The target was the DUF6985 domain-containing protein from Bacillales.

Target sequence: MAIKNLKTNENSELEGEAYFELFDQNILVYIDQDADIEYAELCITYLNSLSEELINKLCKASIRYCNEFLDDIGEDIIEFSKLTDVLPHITPNTICIPNPKNKSEPVIDLELNCTWEEEHGMEWIIRSGKVMYVGAFDGINPYGDCDIGKDWNYA

Starting minibinder sequence: VTELERRIRYYDYSARLLARFAEGIAEDRRTVGSENGLSASQLARREALYPDYLELLRRRLERIRALA

In silico complex, binder last:
């Protein structure tokens, strides 16, 4: 099992940790009480098999978040020579495993920290092989519209 | 821009995030438990962020007041 140290918390939710290969570190895993461990394992496996194309899309959107935020508050933007150069500025924290609508289809909802906005951080949502949301962490419903088309969604 | 102006812009950003967050929670409350909605525990986790984000906004305002 990729998920380690599973325990039931005070809210009857499962908590654990898993290795996130892209960042070479462990992250917290929160599993919805209605989701099963087998589905959570599928999500972690998918997280560690992201295509180069998906990773590049996540990085590009993260750079847009970074530089639109910096510009908005009147600071100098950061130029990245390649898309993945943004990754050292990002620290993943937690993956939230939702109650699946389709147990064979992973849905990823990540809370991350970032150096440009440490207080609100960042959220990544991937659904149906698409980057659905990149922006400030807000606990967005990963099965909703994910604020597609909104100014604060940089995906 | 000046340091004071930078902090005011950051406060405005935080205020916009809090307003957006409140709207998102209101939508989630209307749909909780439905087929496409959050579970009750997911909604509770999202709602637990509100005090933290409100405190950030308060701290940013205090910083502006100290500079003014």

No experimental measurements were used; all structures and binding effects were computational predictions.

## Round 1: Arg46 to Glu

Following mutation of binder Arg46 to Glu, predicted binding was essentially unaltered, and the parent sequence was retained. From helix 2, arginine had formed a salt bridge with target Asp138 and hydrogen bonds to the backbone of Asp138 and Gly139. Glutamate only grazed this loop, and the contacts did not explain why the charge reversal was tolerated.

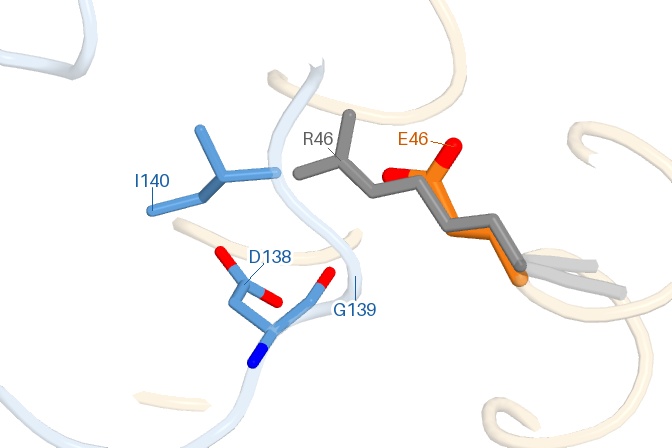
Binder Arg46 (gray) to Glu (orange), with target Asp138, Gly139 and Ile140 in blue. Each close-up shows one of several predicted models, with close polar atoms joined by dashes; the text goes by what most predictions agree on, which may be fewer bonds.

## Round 2: Glu35 to Tyr

Predicted binding after Glu35 to Tyr, in the binder's connecting loop, was on par with that of the parent sequence, which was kept. Glutamate had scarcely reached target Lys101, whereas tyrosine rested against it and added a backbone hydrogen bond. Binder Asn36 lost its packing there, possibly offsetting the gain.

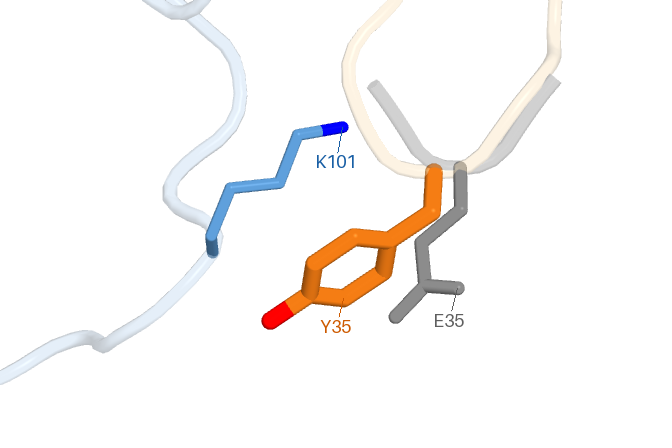
Binder Glu35 to Tyr, with target Lys101.

## Round 3: Asn36 to Gly

The binder bearing Asn36 to Gly was predicted to engage the target about as tightly as the parent sequence, and was not adopted. This loop position lost its hydrogen bond and packing with target Lys101 but kept its backbone hydrogen bond to target Asn141, suggesting that the side chain was dispensable.

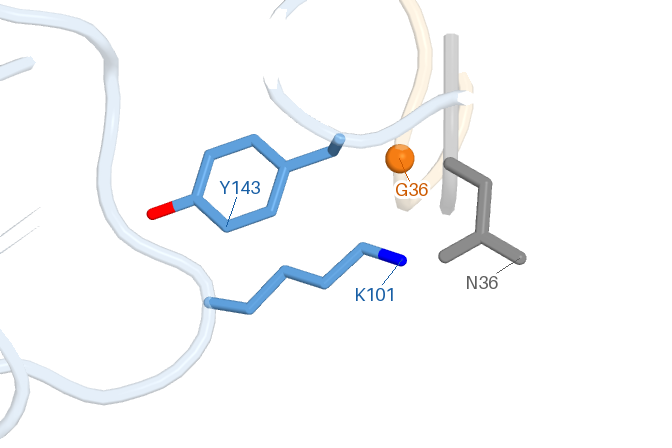
Binder Asn36 to Gly, with target Lys101 and Tyr143.

## Round 4: Asn36 to Tyr

Computed affinity following Asn36 to Tyr turned out essentially unchanged, so the parent sequence stood. Tyrosine preserved the packing against target Lys101 and the backbone bond to target Asn141. The hydrogen bond to Lys101 gave way to a backbone bond from binder Glu35, while binder Arg20 lost its salt bridge to target Asp138.

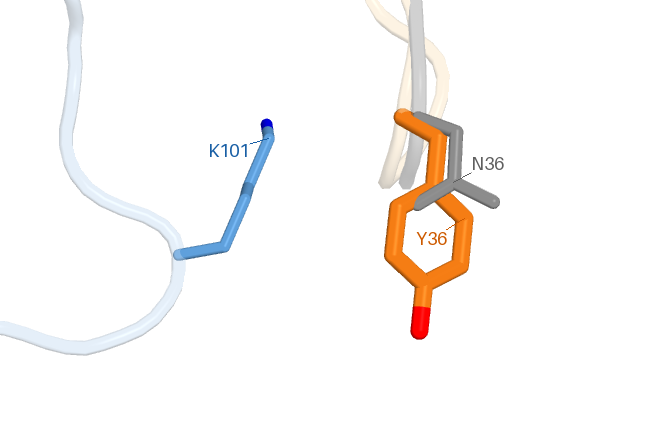
Binder Asn36 to Tyr, with target Lys101.

## Round 5: Arg45 to Ile

Following Arg45 to Ile in helix 2, the modelled complex was less stable, and the mutation was discarded. Isoleucine still lay against target Tyr30 but could not reproduce arginine's salt bridge to Glu13 on a target strand. Loss of that charge pair was the likely cause.

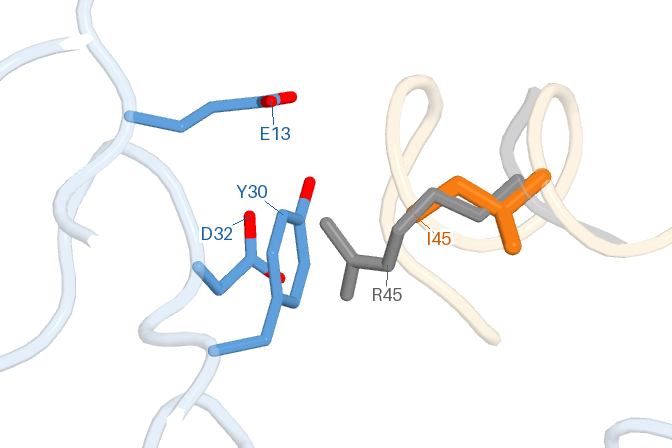
Binder Arg45 to Ile, with target Glu13, Tyr30 and Asp32.

## Round 6: Asn36 to Gln

Following Asn36 to Gln, predicted binding was about the same, and the parent sequence remained. The longer amide lost asparagine's contacts with target Lys101. The backbone hydrogen bond to target Asn141 persisted, as it had with glycine and tyrosine.

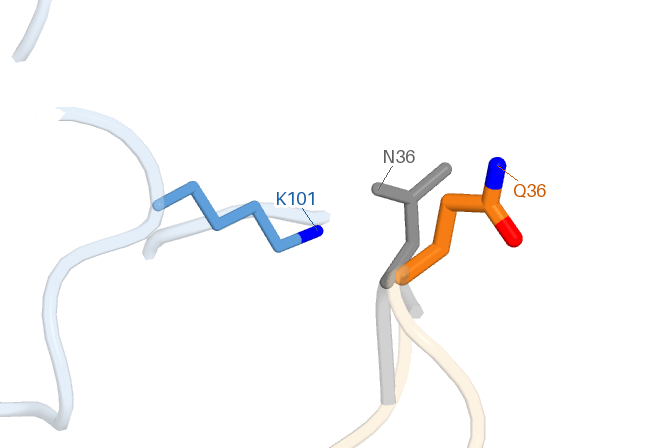
Binder Asn36 to Gln, with target Lys101.

## Round 7: Tyr10 to His

Computed binding after Tyr10 to His in helix 1 was comparable to that of the parent sequence, which was retained. Histidine gave up the hydrogen bond to target Glu117 but still covered Phe69 and Ile73 on a target helix. A ring against this hydrophobic patch appeared sufficient.

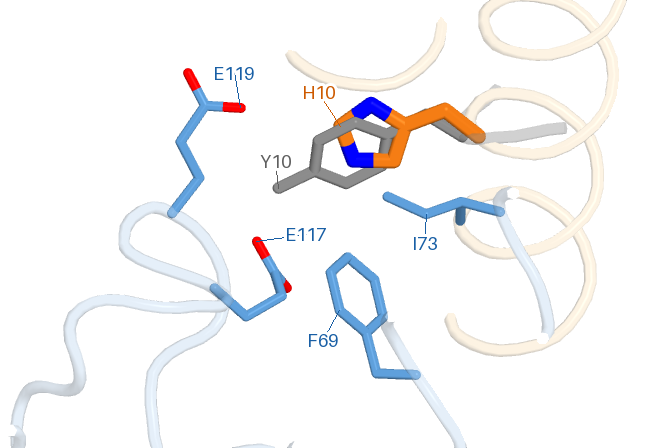
Binder Tyr10 to His, with target Phe69, Ile73, Glu117 and Glu119.

## Round 8: Leu49 to Ser

The binder bearing Leu49 to Ser in helix 2 was expected to bind about as tightly as the parent sequence, and was set aside. Leucine had leaned on target Phe137, which the small serine hardly reached. That hydrophobic contact therefore seemed to contribute little in this background.

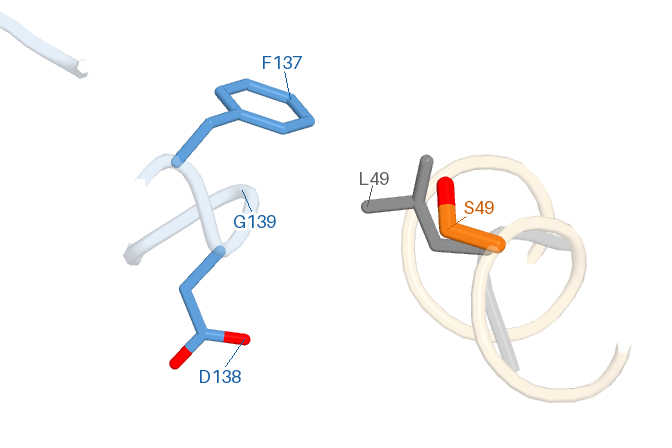
Binder Leu49 to Ser, with target Phe137, Asp138 and Gly139.

## Round 9: Glu35 to Phe

Predicted affinity following Glu35 to Phe was effectively unchanged, and glutamate was kept. The ring turned a glancing contact with target Lys101 into closer packing. As with tyrosine, covering this flexible, charged side chain apparently offered little.

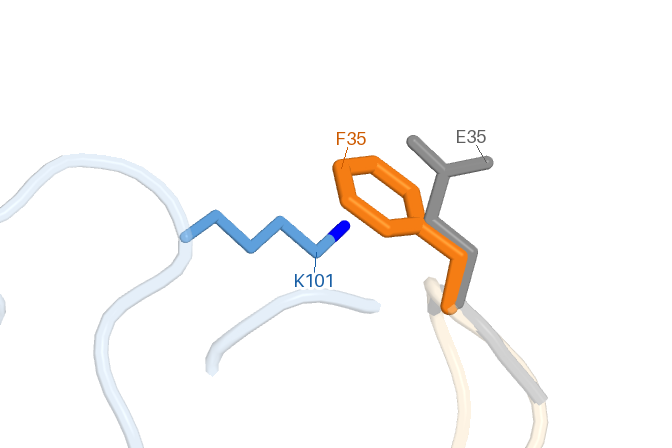
Binder Glu35 to Phe, with target Lys101.

## Round 10: Arg46 to Pro

Following Arg46 to Pro, the modelled complex was far less stable, and the mutation was rejected. Arginine's bonds to target Asp138 and Gly139 disappeared, along with the salt bridge from binder Arg45 to target Glu13 and the hydrogen bond from binder Tyr53 to the target Phe137 backbone. Because glutamate had been tolerated here, the penalty probably arose from proline distorting helix 2.

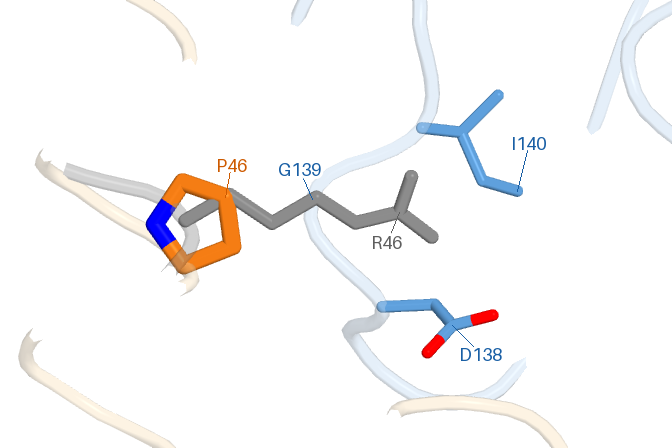
Binder Arg46 to Pro, with target Asp138, Gly139 and Ile140.

## Round 11: Phe21 to Gln

Following Phe21 to Gln in helix 1, predicted binding was enhanced, and this variant became the parent sequence. Phenylalanine had simply abutted target Asp138, whereas glutamine also formed a hydrogen bond with it. Binder Arg46 and Leu49 closed against Asp138, and binder Tyr53 gained a hydrogen bond to the target His120 backbone, although losses included the salt bridge from binder Arg20 to Asp138. A flexible side chain may have suited the carboxylate better than a bulky ring.

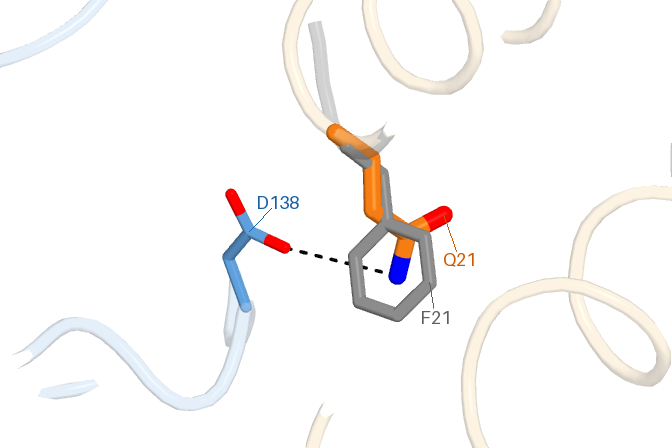
Binder Phe21 to Gln, with target Asp138.

## Round 12: Leu17 to Glu

Predicted binding after Leu17 to Glu in helix 1 was worse than that of the new parent sequence, so leucine stayed. Both side chains contacted target His120, but binder Gln21 lost its hydrogen bond to target Asp138, and binder Arg45 its contact with target Tyr30. Partly burying a negative charge near an acidic target surface was plausibly unfavorable.

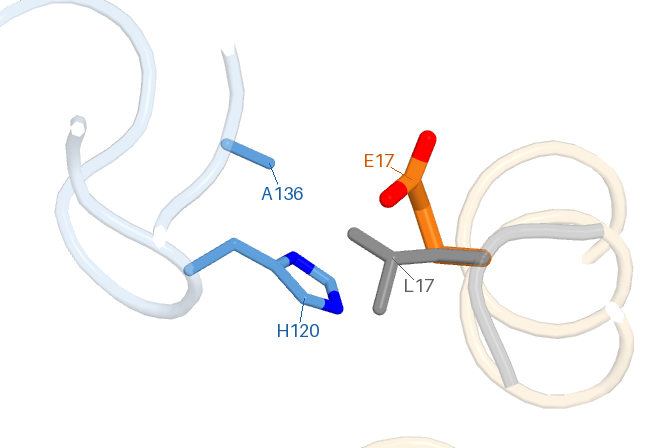
Binder Leu17 to Glu, with target His120 and Ala136.

## Round 13: Leu49 to His

The binder bearing Leu49 to His was predicted to engage the target less tightly than the parent sequence, and was dropped. Histidine kept leucine's contact with target Phe137 but not with Asp138. Hydrogen bonds were lost from binder Gln21 to target Asp138 and from binder Tyr53 to the target backbone at His120 and Phe137. Since serine had been tolerated, albeit alongside Phe21, crowding by the ring seemed a likelier cause than polarity.

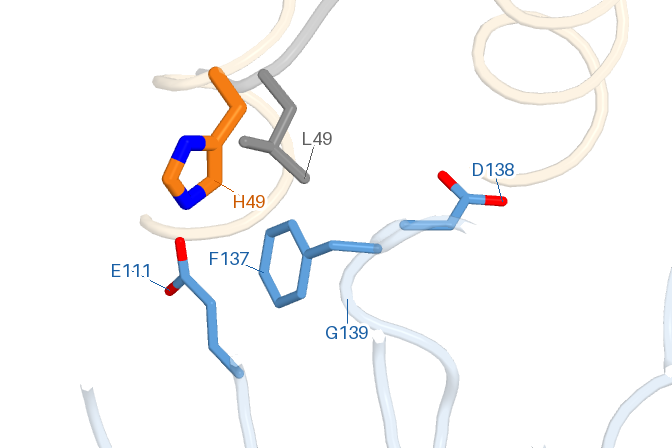
Binder Leu49 to His, with target Glu111, Phe137, Asp138 and Gly139.

## Round 14: Gln21 to Met

Computed affinity following Gln21 to Met turned out higher, and the mutation entered the parent sequence. Methionine stayed against target Asp138 without glutamine's hydrogen bond. Binder Tyr13 gained a hydrogen bond to target Tyr65, and binder Leu17 regained contact with target Ala136. The ranking of methionine over glutamine over phenylalanine suggested that a flexible fit mattered more here than hydrogen bonding.

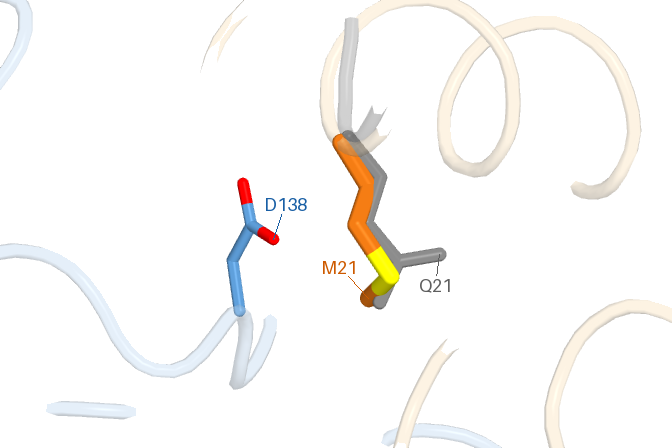
Binder Gln21 to Met, with target Asp138.

## Round 15: Arg6 to Tyr

Following Arg6 to Tyr in helix 1, the modelled complex was about equally stable, and arginine was retained. Tyrosine maintained the contact with target Glu75 and also reached target Ile73. Extra packing at this end of the helix seemed to add little.

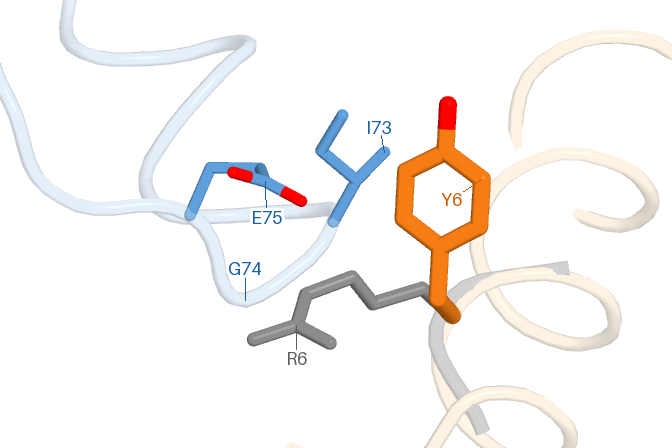
Binder Arg6 to Tyr, with target Ile73, Gly74 and Glu75.

## Round 16: Arg45 to Lys

Following Arg45 to Lys, predicted binding was essentially unaltered, and the parent sequence was kept. Lysine preserved the salt bridge to target Glu13, while target Asp32 exchanged a hydrogen bond with binder Ser41 for packing with binder Gln42. Set against the isoleucine result, this pointed to positive charge as the useful property.

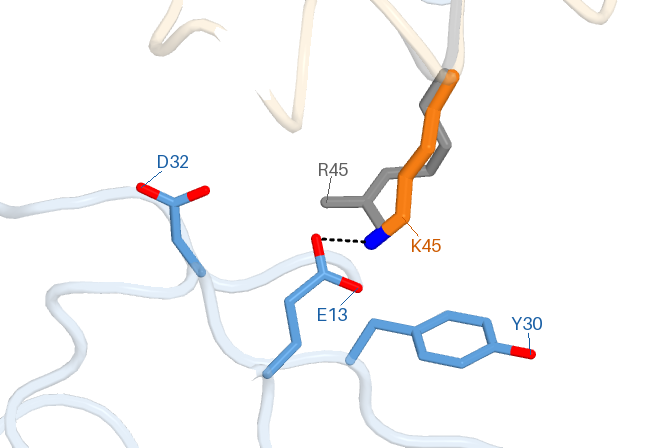
Binder Arg45 to Lys, with target Glu13, Tyr30 and Asp32.

## Round 17: Tyr13 to Phe

Predicted binding after Tyr13 to Phe in helix 1 was on par with that of the parent sequence, and the mutation was not carried forward. Removing the hydroxyl eliminated the hydrogen bond to target Tyr65, but the ring remained against target Phe69 and Glu117 as neighboring contacts shifted. That bond alone was thus unlikely to explain the benefit of Met21.

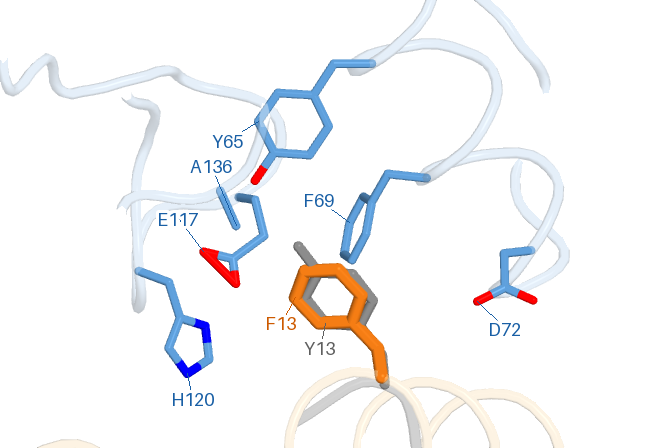
Binder Tyr13 to Phe, with target residues including Tyr65, Phe69 and Glu117.

## Final design and target preferences

The best design came from round 14. It differed from the start only by Phe21 to Met, yet its predicted binding was far better.

Final sequence: VTELERRIRYYDYSARLLARMAEGIAEDRRTVGSENGLSASQLARREALYPDYLELLRRRLERIRALA

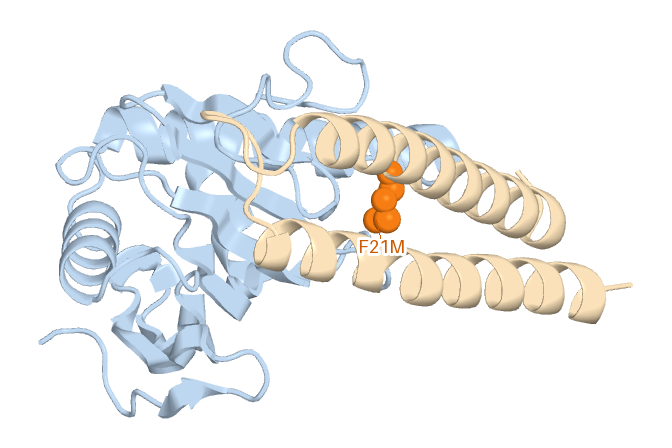
The final complex, with the target in pale blue, the binder in pale orange and the Phe21 to Met mutation as orange spheres.

In the confidently predicted final interface, both binder helices engaged a largely acidic surface. On helix 1, the predictions favored a flexible, uncharged residue at position 21 against target Asp138, with methionine the best of those tried, and leucine over glutamate at position 17 beside target His120 and Ala136. Rings at binder positions 10 and 13 covered the patch around target Phe69 and did not need their hydroxyls.

On helix 2, the predictions favored arginine or lysine at position 45, opposite target Glu13. Binder Tyr53 bonded to the target backbone, and binder Arg16 and Arg60 paired with target Asp72 and Glu119, respectively, although none of these positions was varied. Binder positions 6, 35 and 36 accepted the substitutions tried without gain. The features to avoid, according to the predictions, were phenylalanine at binder position 21, a negative charge at 17, loss of the positive charge at 45, histidine at 49 and, above all, a helix-breaking proline at 46.